Designing a minibinder against tellurite resistance protein TerB

How can a small helical protein grip a surface that mixes aromatic rings with acidic and basic side chains? Rings favor close nonpolar company, while charges need water or a suitable partner. That is the problem posed by this site, part helix and part loop, on tellurite resistance protein TerB from Bacteroidales.

The target sequence, possibly one domain of the protein: MIKQDFLLVQIEELAKKLAKLLKKKETPGSNTDTLADDCYKDIHLSLQEVQNATAEELTEKVPDWELLELLVKLMLADDRINTDRQQIEKAQQLLYFVQERDRTYSFDRIALAESIRSLLTE

The starting binder, 72 residues long: SKEYRRLVARILRLMPEIYELLSDSQKPHFLRVVAAAAAQAIRYGMTLKDARETIAKLEEILRKVRKANANQ

The two are predicted to dock like this:
């Protein structure tokens, strides 16, 4: 009970920070690097760890699929990551893992998967 | 259930409404999303919660498309 409650709070707080980051990105010329760094810190990662780790290593570091899905969204929102094809491919690999762990309907995840696919084919 | 059928009917009305307002370049992407959503709904089932979340996302897309078109 308490362990699950802490995980749910962690997921909710990270989702709120990510929503704030995405809203801030709508402003031309805004810099979201600090907010993204705060998000990685919430899941005990740094930008360097995210960039340097393999998809497999990241799934070991972030075993909860809900947090991992948020990490994928964060990577795609972070311009320091989303401009590198290899990092986008890693995000796609992470999202396949999420779908395998949460074998349910999710419109949001479907839209995310299609956005990644489009980035990789353009 | 009756509520479930109502939510599905809402989804099925929103999708073509969005499609018709999208630019020709955006339409193929949206169709792929729609096709994938149908496939997942068949494979995994869609709960009342899933349907409500899908509607919320489609309504957000519709608002954004209408706003973009109004600004042209």
């Amino acid at each position: 009970m308490i362990k699950q409650d802490f995980l749910l709070v962690q997921i909710e707080e990270l989702a709120k920070k990510l929503a704030k980051l995405l809203k801030k990105k709508e402003t031309p010329g805004s810099n979201t690097d600090t907010l993204a760094d705060d998000c990685y810190k919430d899941i005990h990662l740094s930008l360097q760890e995210v960039q340097n780790a393999t998809a497999e290593e990241l799934t070991e570091k972030v075993p909860d699929w809900e947090l991992l899905e948020l990490l994928v969204k964060l990577m795609l929102a972070d311009d320091r990551i989303n401009t590198d094809r290899q990092q986008i491919e890693k995000a796609q690999q992470l999202l396949y893992f999420v779908q395998e762990r949460d074998r349910t309907y999710s419109f949001d995840r479907i839209a995310l998967a299609e956005s990644i696919r489009s980035l990789l084919t353009e | 259930s009756k509520e479930y059928r109502r939510l599905v009917a809402r989804i099925l009305r929103l999708m073509p409404e969005i499609y018709e307002l999208l630019s020709d370049s955006q339409k193929p992407h949206f169709l792929r999303v729609v096709a994938a959503a149908a496939a997942q709904a068949i494979r995994y089932g869609m709960t009342l919660k899933d349907a409500r979340e899908t509607i919320a996302k489609l309504e957000e897309i519709l608002r954004k498309v209408r706003k973009a078109n109004a600004n042209q």

Every structure here, and every judgment that binding rises, falls or holds steady, is computed rather than measured. Each step edits the working design, the best binder so far, and an edit is kept only if it improves the prediction.

Step 1. Val34, in the binder's second helix, has no steady contact with the target. Is it true that Val34→Ser would leave binding unaffected? Result: Yes, predicted binding is essentially unaffected. Serine makes no steady contact either, so the switch from nonpolar to polar probably matters little to the interface. Valine stays.

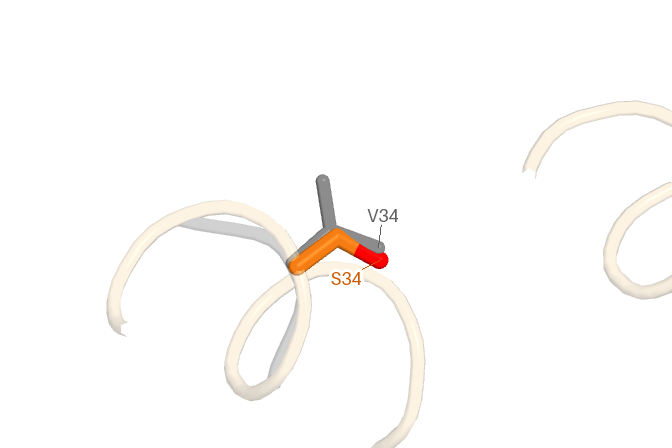
Val34→Ser, with no target residue near enough to draw; in all close-ups the old side chain is gray, the new one orange and target residues blue. Dashes in these pictures mark polar contacts in a single prediction; only those that persist from model to model count as bonds in the text.

Step 2. The binder's Gln40, also in helix 2, packs against the target's Tyr105 and Ile110 and hydrogen-bonds to Gln99 and the backbone of Ser106. Suppose Gln40→His were present. Would this be a poorer binder? Result: Yes, a poorer one is predicted. Histidine keeps the packing but loses both hydrogen bonds, and amid other contact changes the binder's His29 loses its bond to the target's Ser118. The rigid ring may fit this space less well than flexible glutamine.

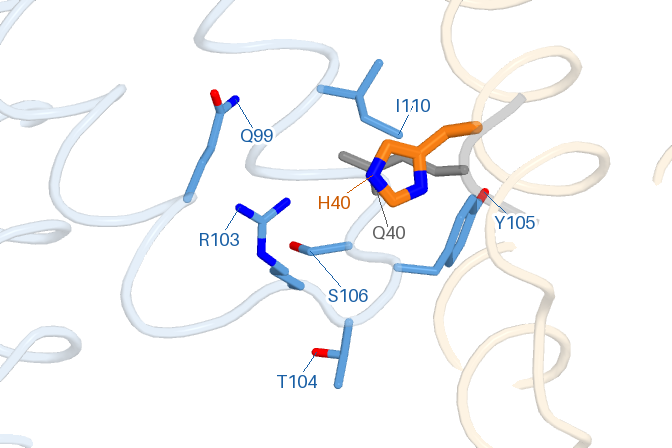
Gln40→His, with target residues including Gln99, Tyr105, Ser106 and Ile110.

Step 3. Ala36, in binder helix 2, just grazes the target's Ile110. What verdict would you give Ala36→Ser? Result: Neutral; predicted binding is flat. Serine rests more fully against Ile110, but its hydroxyl gains no hydrogen bond to the target and seems to offer that nonpolar neighbor little.

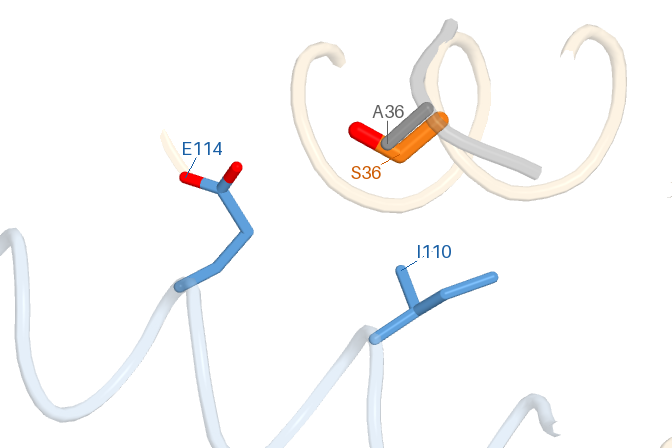
Ala36→Ser, with the target's Ile110 and Glu114.

Step 4. The binder's Gln40 still holds its hydrogen bonds to the target's Gln99 and Ser106. How would Gln40→Glu change the interaction? Result: It would greatly weaken it, by the prediction. No reliable bound arrangement emerges. Glutamate has nearly glutamine's shape, so charge is the likely trouble: a carboxylate is costly to bury beside the target's Tyr105 and Ile110.

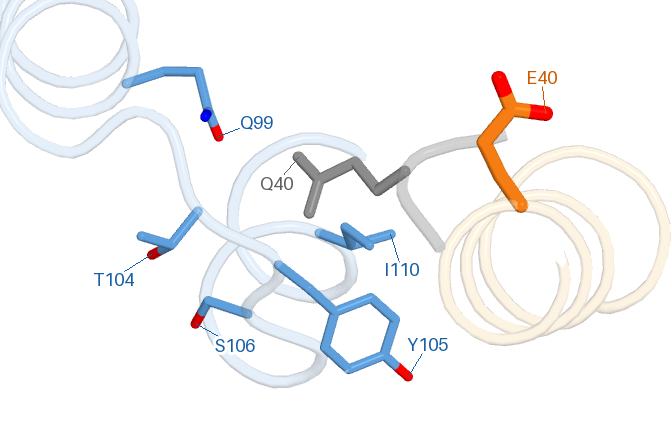
Gln40→Glu overlaid on the earlier pose, with the target's Gln99, Tyr105, Ser106 and Ile110.

Step 5. Gln40→Ala cuts the same binder side chain, with its packing and two hydrogen bonds, down to a methyl group. What is the effect on binding? Result: Positive, as computed. Alanine touches only the target's Ile110, while the binder's Tyr44 gains contact with the target's Tyr105. A small neutral group may let the surfaces settle together, and glutamine's hydrogen bonds may not have repaid the cost of leaving water. Ala40 enters the working design.

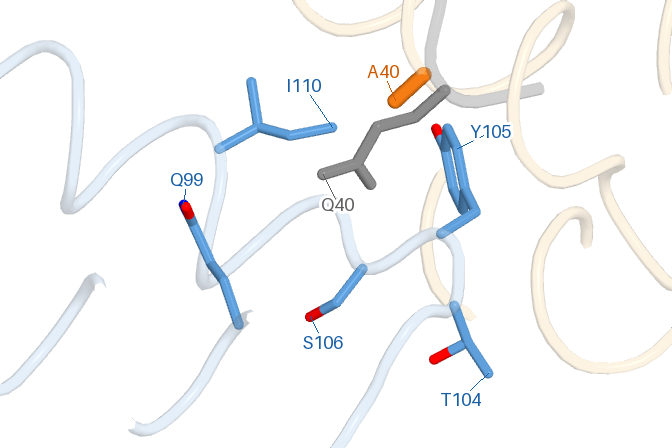
Gln40→Ala, with target residues including Gln99, Tyr105 and Ile110.

Step 6. Met46, in the loop between binder helices 2 and 3, lies against the target's Tyr105. What would you expect from Met46→Lys? Result: Expect much weaker binding. The model cannot place this variant with confidence. Both side chains are long and flexible, but lysine ends in a charge, which probably suits the ring's surroundings far less than methionine's nonpolar tip.

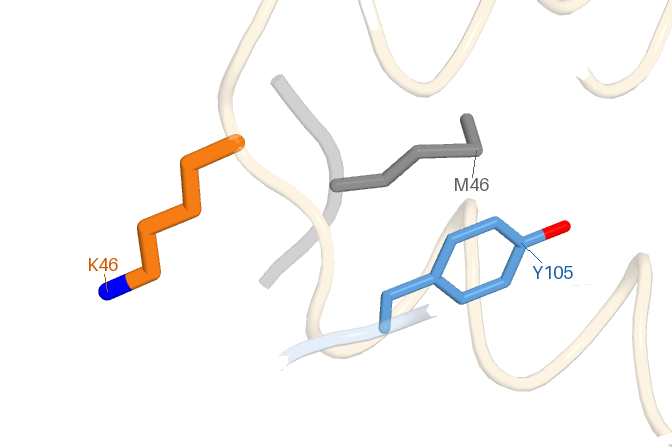
Met46→Lys overlaid on the earlier pose, with the target's Tyr105.

Step 7. Ala41, in binder helix 2, also touches the target's Tyr105. Is it true that Ala41→Leu would leave binding unaffected? Result: No, predicted binding drops sharply. No trustworthy complex is found. Leucine is nonpolar too, so the likely fault is size: it may fill space the tyrosine needs.

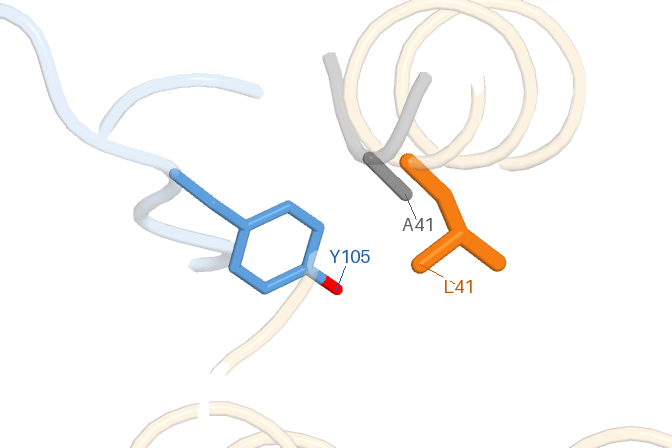
Ala41→Leu overlaid on the earlier pose, with the target's Tyr105.

Step 8. Lys57, in binder helix 3, packs against the target's Phe107 and Asp108 and forms a salt bridge with the latter. Suppose Lys57→Arg were present. Would this be a poorer binder? Result: Yes, a far poorer one is predicted. Its placement on the target becomes uncertain. The charge is preserved, so perhaps arginine's broad, flat end cannot fit beside Phe107 while pairing with Asp108.

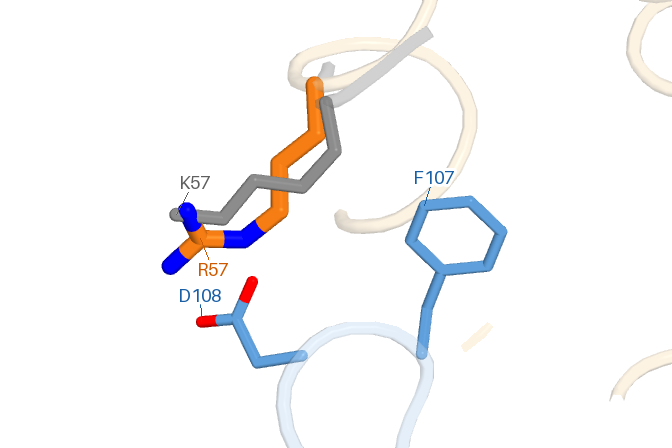
Lys57→Arg overlaid on the earlier pose, with the target's Phe107 and Asp108.

Step 9. Arg32, in binder helix 2, forms a salt bridge with the target's Glu114 in the starting model, but in the working design it only sits near the target's like-charged Arg117. What verdict would you give Arg32→Gln? Result: Unfavorable; predicted binding goes down. Glutamine removes the possible repulsion but only brushes Glu114. The contacts do not clearly explain the loss, though arginine may still attract Glu114 from a distance.

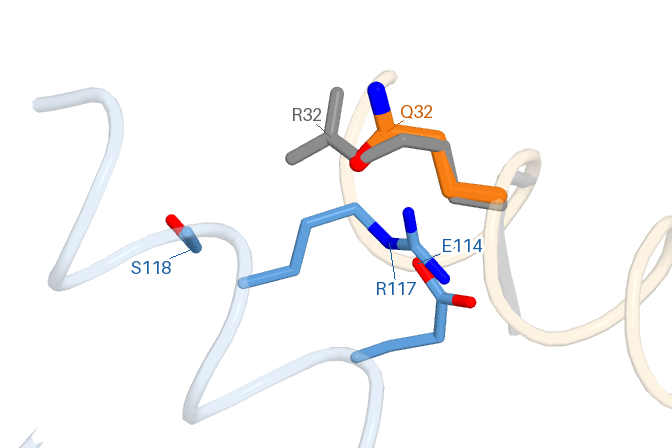
Arg32→Gln, with the target's Glu114, Arg117 and Ser118.

Step 10. Val33, in binder helix 2, nestles against the target's Phe107, Ala111 and Glu114. How would Val33→Phe change the interaction? Result: It would severely weaken the predicted interaction. The binder no longer docks convincingly. A rigid aromatic ring is probably too large for this hollow along the target's helix.

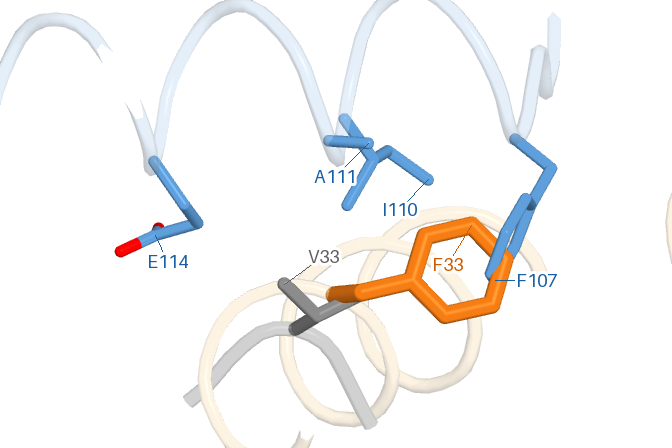
Val33→Phe overlaid on the earlier pose, with the target's Phe107, Ile110, Ala111 and Glu114.

Step 11. Ala37, one turn along the same binder helix, presses against the target's Phe107. What is the effect of Ala37→Arg? Result: Negative, and strongly so in the prediction. No dependable pose remains. Arginine brings both bulk and charge to a close nonpolar contact, and either could be responsible.

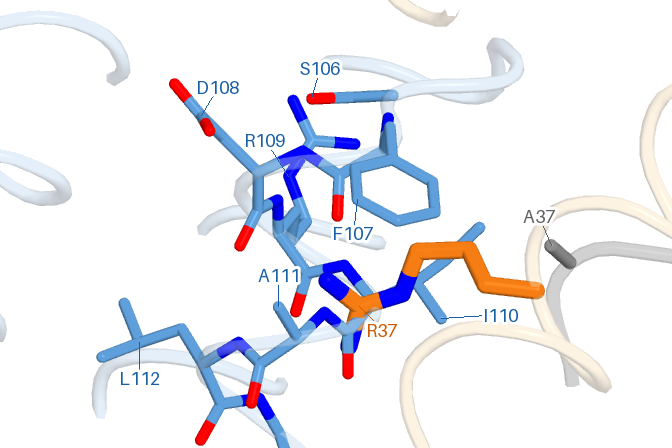
Ala37→Arg overlaid on the earlier pose, with the target's Ser106 through Ala113.

Step 12. The binder's Val33 still meets the target's Phe107, Ala111 and Glu114. What would you expect from Val33→Ile? Result: Expect stronger binding, probably. Isoleucine keeps all three contacts. The binder's His29 gains a hydrogen bond to Glu114 and its Arg32 now packs against the target's Arg117, while its Ala40 loses touch with the target's Ile110. One extra carbon seems to fill the hollow without the crowding suspected for phenylalanine. Ile33 joins Ala40 in the working design.

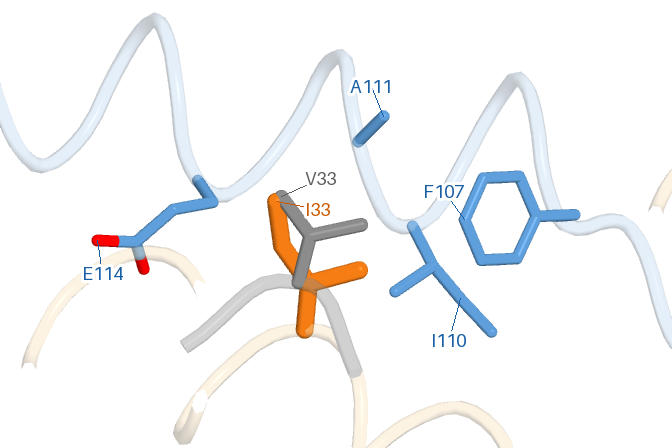
Val33→Ile, with the target's Phe107, Ile110, Ala111 and Glu114.

Step 13. Met15, in binder helix 1, has no steady target contact. Is it true that Met15→Phe would leave binding unaffected? Result: No, predicted binding falls steeply. Phenylalanine makes no steady contact either, yet the pose shifts: the binder's His29 loses its hydrogen bond to the target's Glu114, and Arg32 stops packing there. The ring may disturb how the binder's own helices fit together.

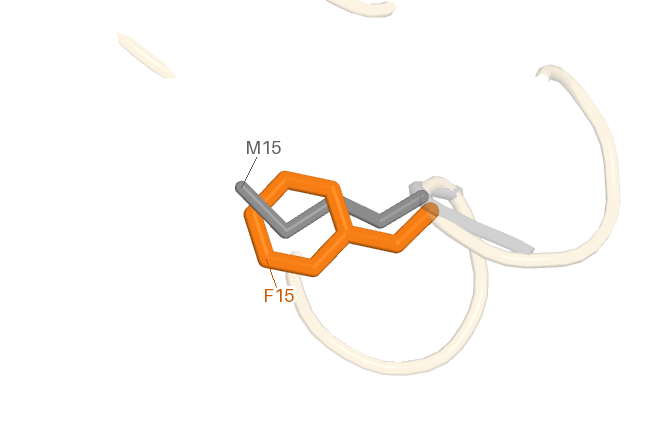
Met15→Phe with the earlier binder overlaid, and no target residue near enough to draw.

Step 14. His29, in binder helix 2, packs against the target's Glu114 and hydrogen-bonds to both Glu114 and Arg117. Suppose His29→Leu were present. Would this be a poorer binder? Result: No, it is predicted to be about as good. Leucine keeps only the packing, while the binder's Ala36 and Ala40 pick up contacts with the target's Glu114 and Ile110, respectively. The hydrogen bonds appear dispensable, perhaps offset by that added packing. Histidine stays.

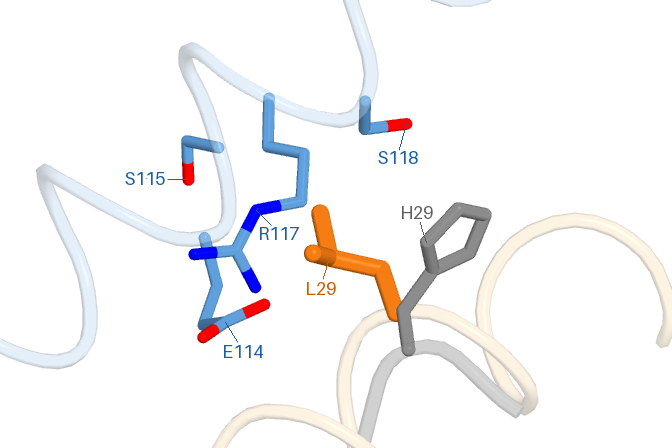
His29→Leu, with the target's Glu114, Ser115, Arg117 and Ser118.

Step 15. The binder's Arg32 now packs against the target's Glu114 and like-charged Arg117, and forms a salt bridge with Glu114. What verdict would you give Arg32→Leu? Result: Unfavorable; computed binding goes down. Leucine still rests on Glu114 but gives up the salt bridge and the Arg117 contact. As with glutamine, a shorter neutral side chain seems unable to replace what arginine provides.

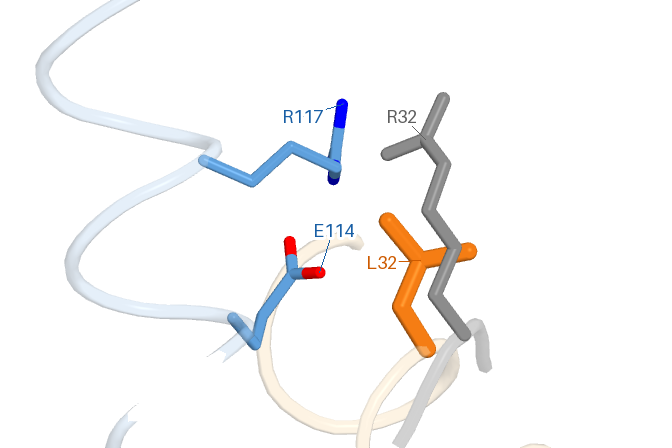
Arg32→Leu, with the target's Glu114 and Arg117.

Step 16. Arg32→Lys puts a different positive group at the binder position that pairs with the target's Glu114. How would it change the interaction? Result: It would weaken it greatly, according to the model. The binder shifts, lysine finds no steady contact, and the binder's His29 loses its hydrogen bond to Glu114. Charge alone seems insufficient; arginine's reach and flat, hydrogen-bonding end probably matter.

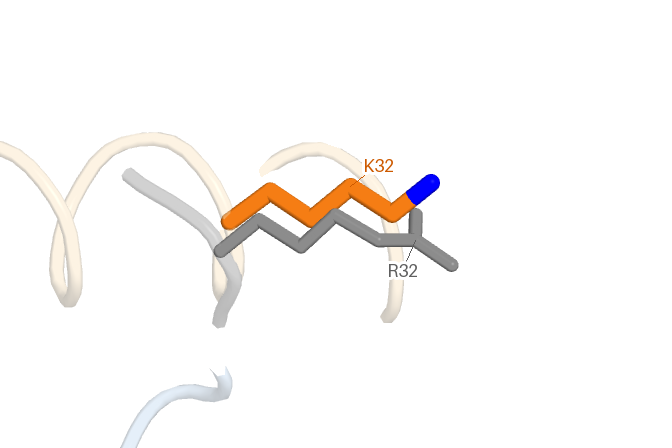
Arg32→Lys with the earlier binder overlaid, and no target residue near enough to draw.

Step 17. The binder's His29 still links the target's Glu114 and Arg117. What is the effect of His29→Lys? Result: Negative, by a wide predicted margin. The pose moves and lysine holds no steady target contact. Since leucine is tolerated, lost hydrogen bonds are an unlikely explanation. More plausibly, the added positive charge is repelled by the target's Arg117 and the binder's own Arg32.

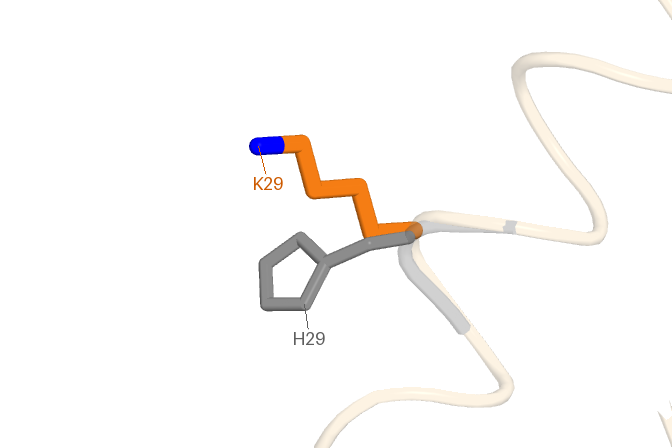
His29→Lys with the earlier binder overlaid, and no target residue near enough to draw.

Step 18. The binder's Ala41 remains against the target's Tyr105. What would you expect from Ala41→Asp? Result: Expect far weaker binding. The modelled complex becomes unreliable. Like leucine, aspartate probably overfills this spot, and it also puts a charge beside the ring.

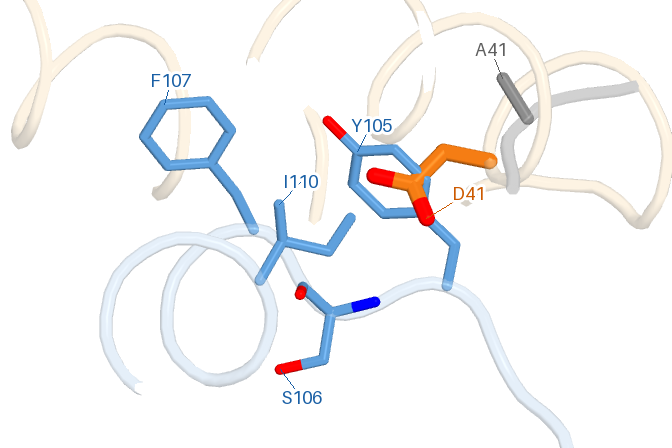
Ala41→Asp overlaid on the earlier pose, with the target's Tyr105, Ser106, Phe107 and Ile110.

Step 19. Asp50, in binder helix 3, packs against the target's Tyr105. Is it true that Asp50→Trp would leave binding unaffected? Result: No, predicted binding drops heavily. No credible bound pose is found. Aromatic rings can pack well together, but tryptophan may be too bulky here, or aspartate may help shape the binder around the tyrosine.

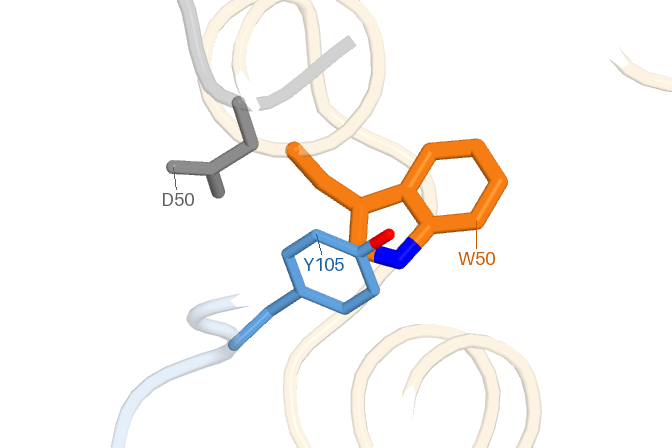
Asp50→Trp overlaid on the earlier pose, with the target's Tyr105.

The best design overall carries Val33→Ile + Gln40→Ala. It has a confidently modelled interface and is predicted to bind better than the starting binder.

Its sequence: SKEYRRLVARILRLMPEIYELLSDSQKPHFLRIVAAAAAAAIRYGMTLKDARETIAKLEEILRKVRKANANQ

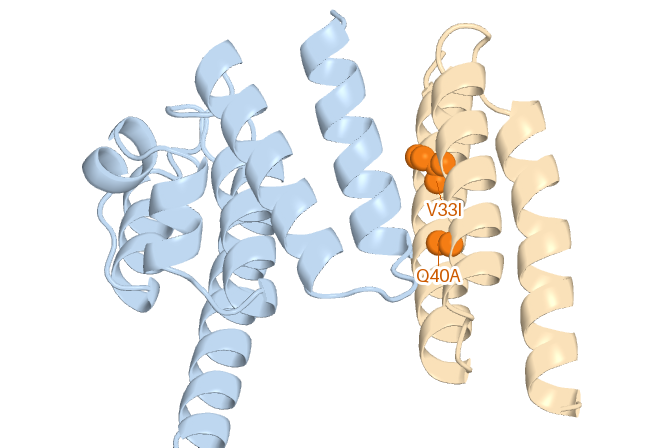
The final complex, with the target pale blue, the binder pale orange and the side chains that differ from the start as orange spheres.

What does this target want from a binder? The predictions favor a close fit around its two aromatic rings. The target's Tyr105 is met by the binder's small Ala41, nonpolar Met46, compact Asp50 and hydrogen-bonding Thr54. The target's Phe107 is met by the binder's Ile33, Ala37, Thr54, Lys57 and Leu58, with a medium, branched side chain preferred at 33. Nearby, alanine is the best residue tried at binder position 40. The binder's Tyr44 covers the target's Arg103 and Thr104, though it, Thr54 and Leu58 remain untested.

For the target's acidic residues, the predictions favor specific partners: arginine at binder position 32 for Glu114, and lysine at 57 for Asp108. Binder position 29 accepts histidine or leucine, and 34 and 36 tolerate serine. The computed outcomes argue against exchanging arginine and lysine at 32 or 57, introducing charge at 29, 37, 40, 41 or 46, enlarging the alanines at 37 and 41, and placing a large ring at 33, at 50 or even at 15, away from the interface.